# Editing a minibinder against the potassium transporter TrkA

The target is the potassium transporter TrkA from Micromonosporaceae, possibly a single domain of it.

Target sequence: MVGVAYAFSTAARQRLGVVQHRDGRRDLVIYDPQEPDSALHTAALTESEARTVAELLGAPVLVDRSVPR

Starting binder: DLEIRIVLSPDVHIVVERQADGNYTIRFYRRIRGRLQLQRREDVRARNIEAALLRVRARVAPENHPFIDDVIAVLAQ

The predicted pose of the binder on its target:
């Protein structure tokens, strides 16, 4: 694989990654906490799907519109 | 604790990691006999990740510069 992988740890202590392949595909990765170099889950996304995910993640916080049960 | 792994080929990896103190570590790997082996480590005092990636740019062959520039552009958003 040629491309770039970005990884960081969340406040919830999950290691997340985004793999950008040179052909434009993106993988969204959750790493195994017991094997940090191994993926626990991978979502393989097309470039278009990755743009959709990015927009949803950047959307205004829904909490202001949520009604708790 | 941002980590960026730049994979120039299956055999050439560069890992940039932001340390807790704000400095950066750049590790250059080459695959030798099936295993990635650390070839060079640089500890860089840089203002930001873009500056650290410019150090990477200086260490790679010119044919890789467009790819490094693309990574910098992504992170400069």
């Amino acid at each position: 694989m040629v491309g770039v992988a970005y990884a960081f740890s969340t406040a919830a202590r999950q290691r997340l990654g985004v793999v950008q392949h040179r052909d434009g595909r993106r993988d969204l990765v959750i790493y195994d906490p017991q094997e940090p170099d191994s993926a626990l889950h991978t979502a393989a996304l097309t470039e278009s799907e990755a743009r959709t995910v990015a927009e949803l993640l950047g959307a205004p916080v829904l909490v202001d519109r949520s009604v708790p049960r | 604790d941002l980590e960026i792994r730049i994979v120039l080929s299956p055999d050439v990896h560069i890992v940039v990691e932001r340390q807790a103190d704000g400095n950066y570590t750049i590790r250059f790997y080459r695959r030798i006999r099936g295993r990635l082996q650390l070839q060079r480590r640089e500890d860089v005092r840089a203002r930001n990740i873009e500056a650290a990636l410019l150090r990477v740019r200086a260490r790679v062959a010119p044919e890789n510069h467009p790819f490094i520039d693309d990574v910098i552009a992504v992170l400069a958003q």

Every structure and outcome here is a computational prediction, not a laboratory measurement.

## Candidate 1: E3I/L8M

With E3I/L8M, the binder is predicted to bind more weakly than its parent, the starting design. In the parent's first strand, E3 pairs its backbone with target A7, and L8 grazes target V2 and R22. The candidate cannot be placed reliably on the target, so the new side chains' roles are unknown. Neither edit is kept.

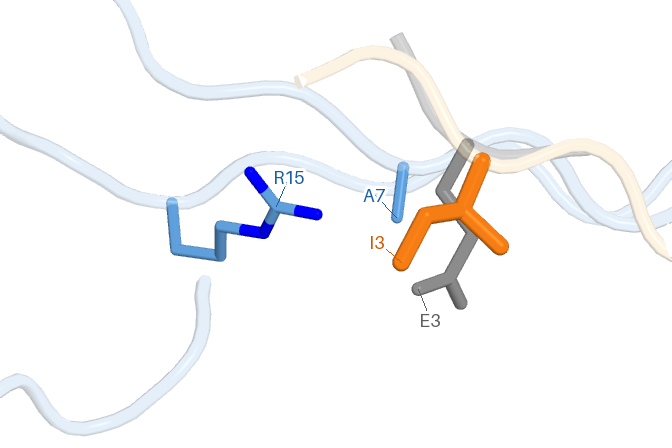
E3I is shown with the old side chain in gray, the new one in orange, and target A7 and R15 in blue. Only one of the repeated predictions is pictured each time, with dashes for its possible hydrogen bonds; the discussion ignores those that don't recur across predictions.

## Candidate 2: D1E/R5V

D1E/R5V is predicted to bind much more weakly and is dropped. The parent's D1 hydrogen-bonds to target S9 and R15 and forms a salt bridge with the latter, while its R5 pairs backbones with target A5. Glutamate keeps the charge but reaches farther, which might upset that network, although no dependable pose emerges to check this.

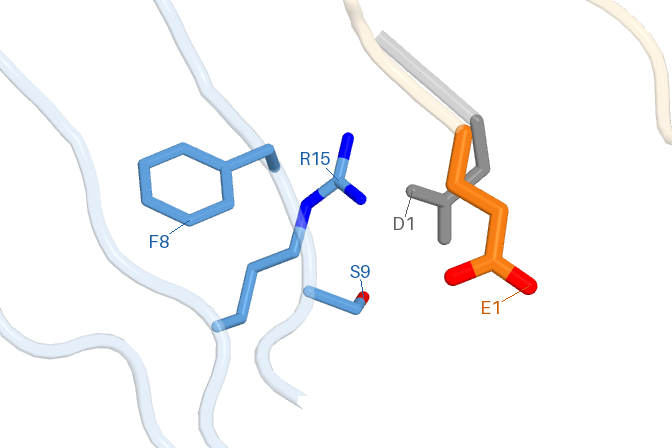
D1E appears beside target F8, S9 and R15.

## Candidate 3: S9N/F67L

S9N/F67L is predicted to bind more tightly and becomes the parent. Binder position 9 trades a slight contact with target V2 for one with R22. In helix 2, F67 rests against target G3 and R22, whereas the smaller leucine only brushes V4 and R22.

The backbones of binder V7 and L8 also gain hydrogen bonds to target R22. Removing the ring may let that arginine settle against the strand, but either edit could be responsible.

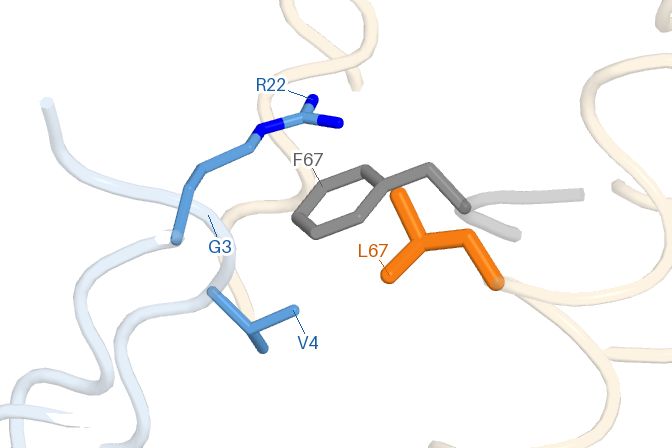
F67L is drawn with target G3, V4 and R22.

## Candidate 4: L2V/R5Q

The L2V/R5Q candidate is predicted to bind far more weakly, so the parent stays. Binder L2 lightly touches target A7 and F8; valine there lies against Y6 instead. Binder Q5 keeps the backbone pairing with target A5, and V7 gains contact with target M1. However, backbone hydrogen bonds disappear from binder D1 to target R15 and from V7 and L8 to target R22, which may outweigh the added packing.

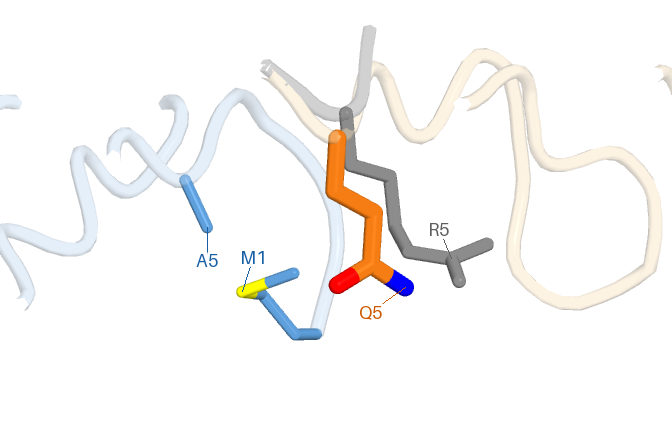
R5Q is seen near target M1 and A5.

## Candidate 5: I6A/L8Q

I6A/L8Q is predicted to bind much more weakly and is set aside. In the parent, I6 just reaches target G3, and the L8 backbone bonds to target R22. Both edits remove hydrophobic surface from the first strand, perhaps loosening its support, but the candidate's placement is too uncertain to tell.

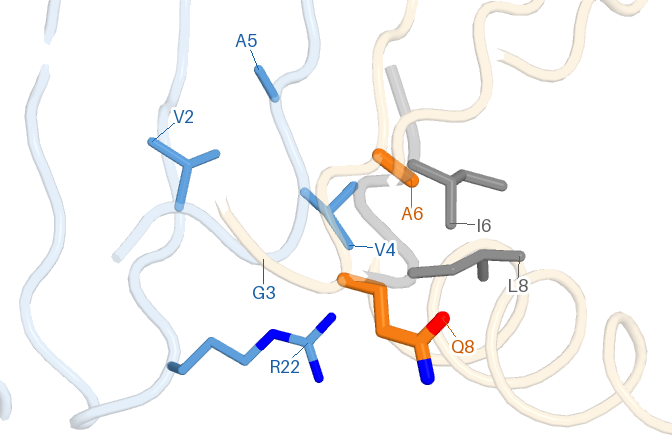
L8Q and I6A are laid onto the earlier design's pose, with target V2, G3, V4, A5 and R22.

## Candidate 6: L2F/N9F

Carrying L2F/N9F, the design is predicted to bind far more weakly, and the parent is retained. The ring at binder position 2 meets target Y6, replacing leucine's faint contacts with A7 and F8. Binder F9 finds no lasting partner, whereas N9 skims target R22. These contacts do not explain so large a drop.

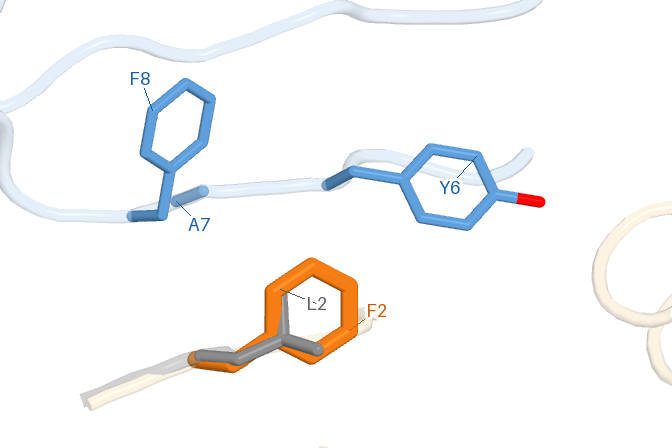
L2F is shown alongside target Y6, A7 and F8.

## Candidate 7: L2W/I4F

L2W/I4F is predicted to bind much more weakly and is discarded. The parent's I4 sits against target Y6, with L2 at the fringe of target A7 and F8. Larger aromatic side chains may crowd this stretch of the strand, though there is no trustworthy pose in which to see a clash.

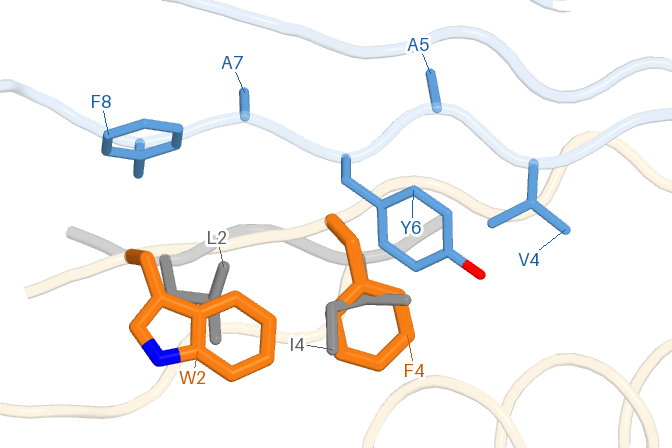
I4F and L2W appear with target residues V4 through F8.

## Candidate 8: D1S/V7A

D1S/V7A is predicted to bind more weakly, leaving the parent in place. Binder S1 preserves the backbone hydrogen bond to target R15. Alanine at binder position 7 still pairs with target G3, but loses valine's packing against target V2 and the backbone bond to R22. A methyl group may be too small to seat this part of the strand, even with new contact between binder I6 and target V4.

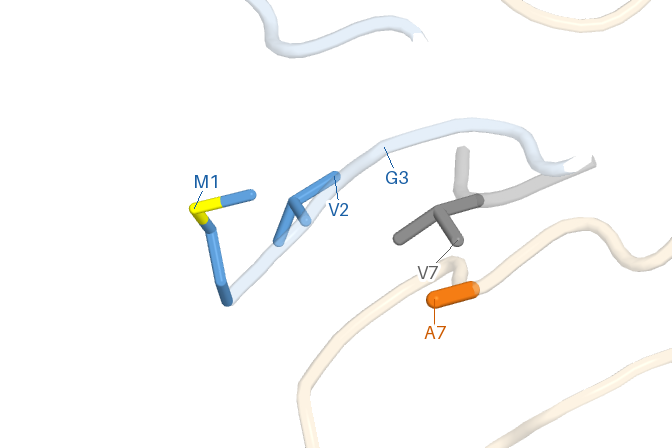
V7A is drawn beside target M1, V2 and G3.

## Candidate 9: L2I/V71L

The L2I/V71L design is predicted to bind far more weakly and is not kept. In the parent, V71 of helix 2 nestles against target V4 and Y6, while L2 grazes target A7 and F8. The candidate has no well-defined pose. Both edits preserve hydrophobicity, which suggests that side-chain shape matters at one or both sites.

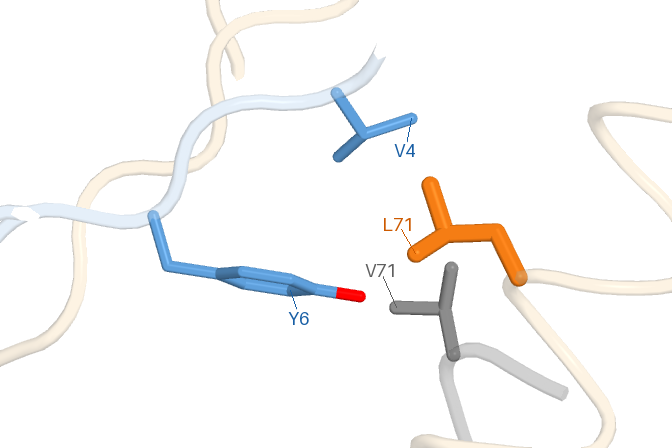
V71L is shown with target V4 and Y6.

## Candidate 10: E3W/L75Y

E3W/L75Y is predicted to bind much more weakly, and both edits are dropped. The parent's E3 pairs with the backbone of target A7, and its L75 leans on target Y6. Added bulk or the lost negative charge could be the cause; without a reliable placement, the two cannot be separated.

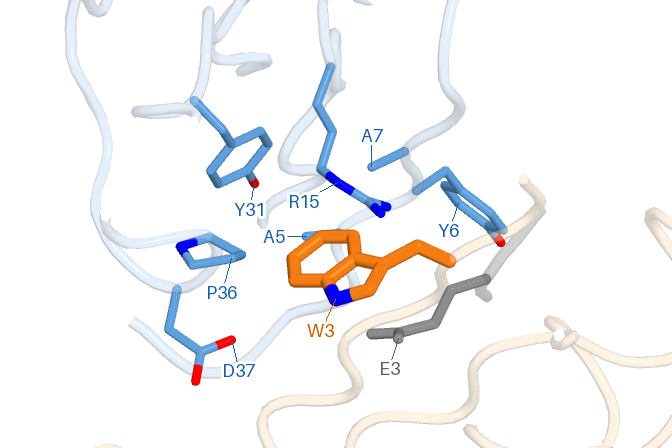
E3W is seen with target A5, Y6, A7, R15, Y31, P36 and D37.

## Candidate 11: R5F/V71I

With R5F/V71I, the binder is predicted to bind far more weakly, so the parent stands. Binder F5 retains the backbone pairing with target A5 and adds packing against it. Binder I71 contacts target V4 and Y6, just as valine does. The contacts leave this outcome unexplained: touching more of the target is no guarantee of improvement.

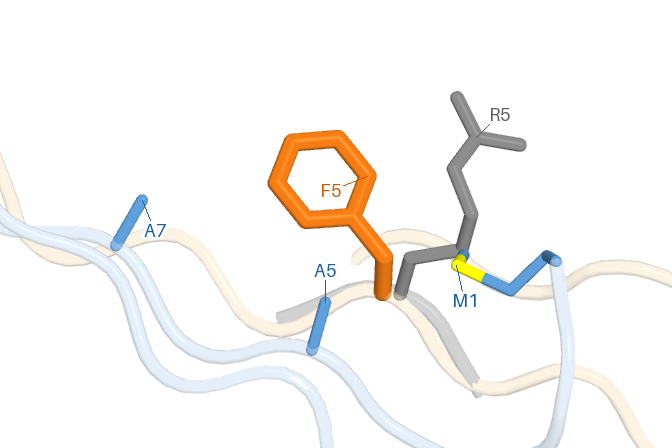
R5F appears near target M1, A5 and A7.

## Candidate 12: I4A/L8M

I4A/L8M is predicted to bind much more weakly and is rejected. Alanine removes most of the side chain that binder I4 lays against target Y6, while methionine could in principle keep the L8 backbone bond to target R22. Lost hydrophobic packing is thus a plausible cause, although the candidate's pose is unresolved.

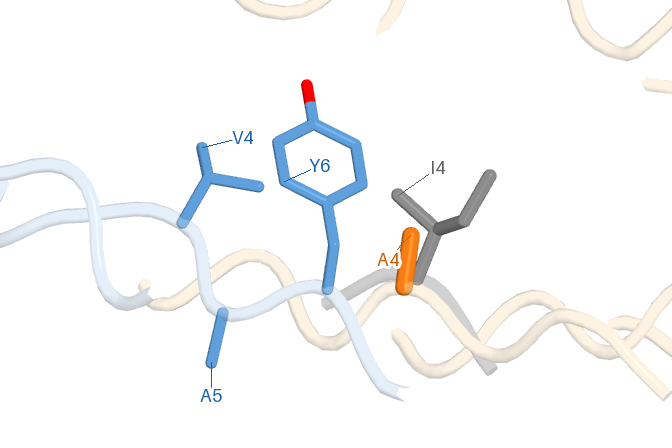
I4A is drawn with target V4, A5 and Y6.

## Candidate 13: R47E/N64D

R47E/N64D is predicted to bind much more tightly and becomes the parent. Binder position 47, in helix 1, has no persistent target contact before or after. In helix 2, N64 also lacks a partner, but D64 forms a salt bridge with target R22. Binder L67 gains packing against target G3, and D70 a hydrogen bond to target Q20. Meanwhile, binder D1 loses its backbone bond to target R15, and L75 its contact with target Y6.

A carboxylate complements the arginine's positive charge and plausibly anchors the helix. R47E may also contribute indirectly, since neither edit is tested alone.

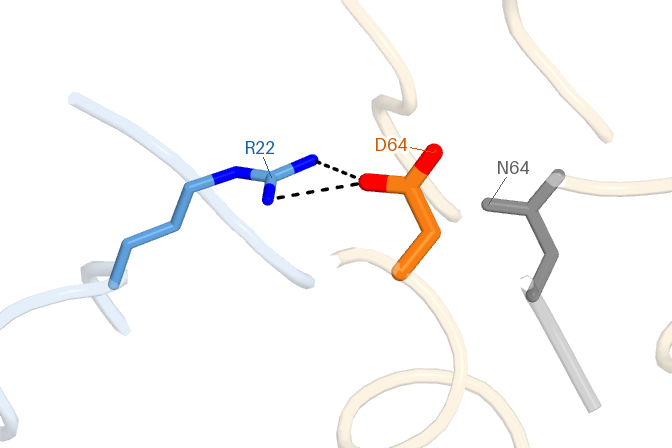
N64D is shown beside target R22.

## Candidate 14: D1N/R5K

D1N/R5K is predicted to bind about as tightly as the parent, which is retained. Neutral asparagine exchanges the salt bridge between binder D1 and target R15 for a backbone hydrogen bond to the same residue. Binder K5 maintains the pairing with target A5, a main-chain interaction that does not require arginine.

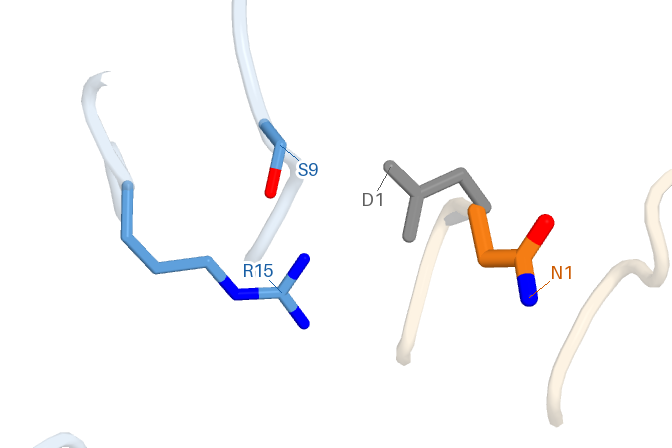
D1N appears with target S9 and R15.

## Candidate 15: D1S/E42V

The D1S/E42V candidate is predicted to bind far more weakly and is dropped. Binder S1 makes a backbone hydrogen bond to target R15 in place of the salt bridge. Position 42, in the binder's fourth strand, has no stable target contact either way. Yet helix 2 loses its links from D64 to target R22, L67 to G3, and D70 to Q20, suggesting an indirect shift in how it sits.

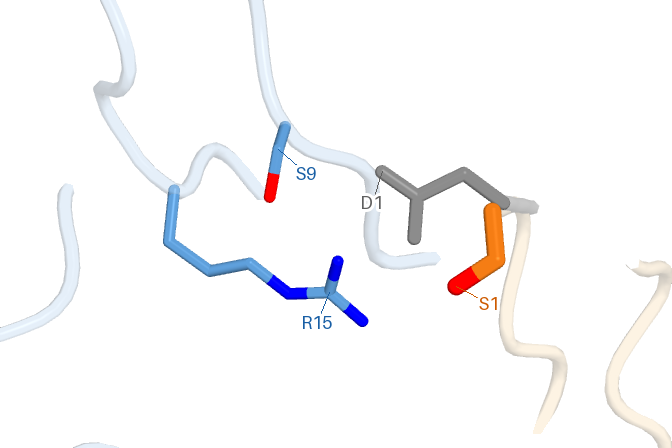
D1S is drawn near target S9 and R15.

## Candidate 16: R5N/E63D

R5N/E63D leaves predicted binding essentially unchanged, and the parent stays. Binder N5 pairs backbones with target A5 as arginine does, and D63, like glutamate, only skims target R22. Preserving both the strand pairing and the helix's negative charge may be why these edits are tolerated.

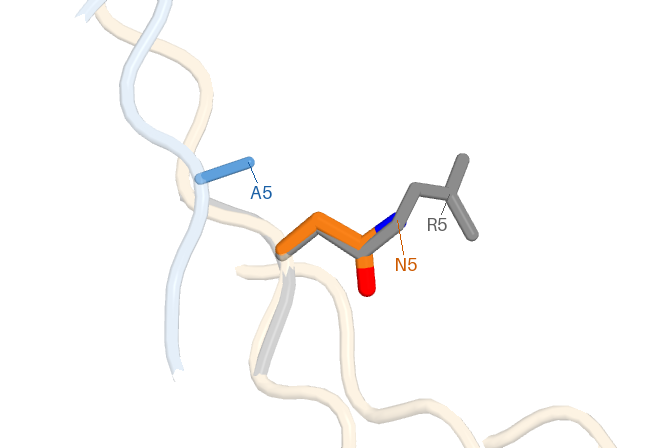
R5N is seen beside target A5.

## Candidate 17: L2F/V71I

L2F/V71I is predicted to bind much more weakly and is set aside. Binder F2 turns a light touch on target F8 into packing, and I71 keeps valine's contact with target V4. Farther away, binder V7 and L8 lose their backbone bonds to target R22, and L67 leaves target G3. The extra bulk may be accommodated at the expense of the fit around R22.

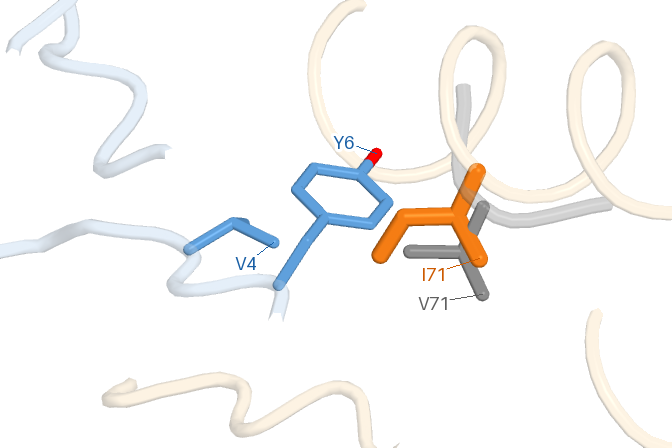
V71I is shown with target V4 and Y6.

## Candidate 18: D1N/I4T

With D1N/I4T, the design is predicted to bind far more weakly and is not kept. The parent's D1 forms a salt bridge with target R15, and its I4 contacts target Y6; the candidate yields no credible pose. Because D1N is tolerated alongside R5K, the likelier cause is I4T, which puts a smaller, polar side chain at a hydrophobic contact.

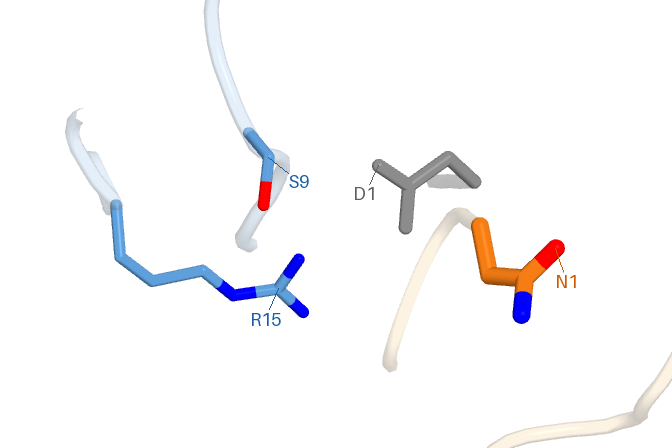
D1N is drawn alongside target S9 and R15.

## Candidate 19: V7E/V74W

V7E/V74W is predicted to bind more weakly, so the parent remains. Binder E7 keeps the contact with target V2 and the pairing with G3 and also reaches M1, but loses the backbone bond to R22. Binder W74 lies against target Y6, as valine does. New backbone bonds from binder D1 to target R15 and from E63 to R22 apparently do not compensate.

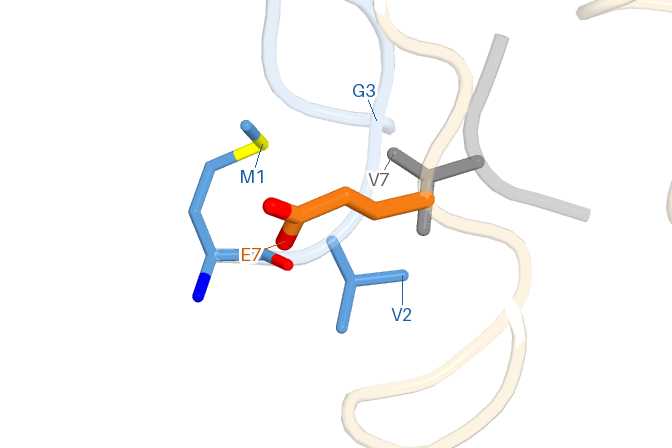
V7E appears with target M1, V2 and G3.

## The resulting design

The best design is candidate 13, which carries S9N/R47E/N64D/F67L. It is predicted to bind much more tightly than the starting binder, and its interface is modelled with confidence.

Final sequence: DLEIRIVLNPDVHIVVERQADGNYTIRFYRRIRGRLQLQRREDVRAENIEAALLRVRARVAPEDHPLIDDVIAVLAQ

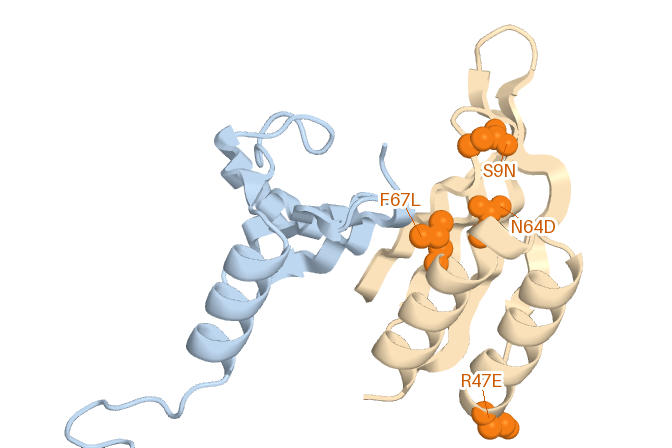
The whole final complex shows the target in pale blue and the binder in pale orange, with side chains that differ from the start as orange spheres.

## What this target wants from a binder

The predictions favor a strand that pairs with the target's own, joining the backbones of binder E3, R5 and V7 to target A7, A5 and G3. Position 5 can accept lysine or asparagine. Valine is preferred at position 7, against target V2; candidates with alanine or glutamate there lose that residue's backbone bond to R22.

They also favor acidic side chains facing the target's arginines. Binder D1 and E3 form salt bridges with target R15, though the charge at position 1 appears dispensable. Target R22 looks especially important, as both improvements add interactions with it. It engages binder D64, L67 and the backbones of V7 and L8, while binder D70 hydrogen-bonds to nearby target Q20.

For hydrophobic packing, modest aliphatic side chains are favored: binder I4 and V74 against target Y6, V71 against target V4, and L67 against target G3 and V4. The predictions argue against replacing binder L2, E3, I4 or L8, enlarging V71, or adding aromatic bulk along the first strand. Since every edit comes with a partner, these position-by-position preferences remain inferences.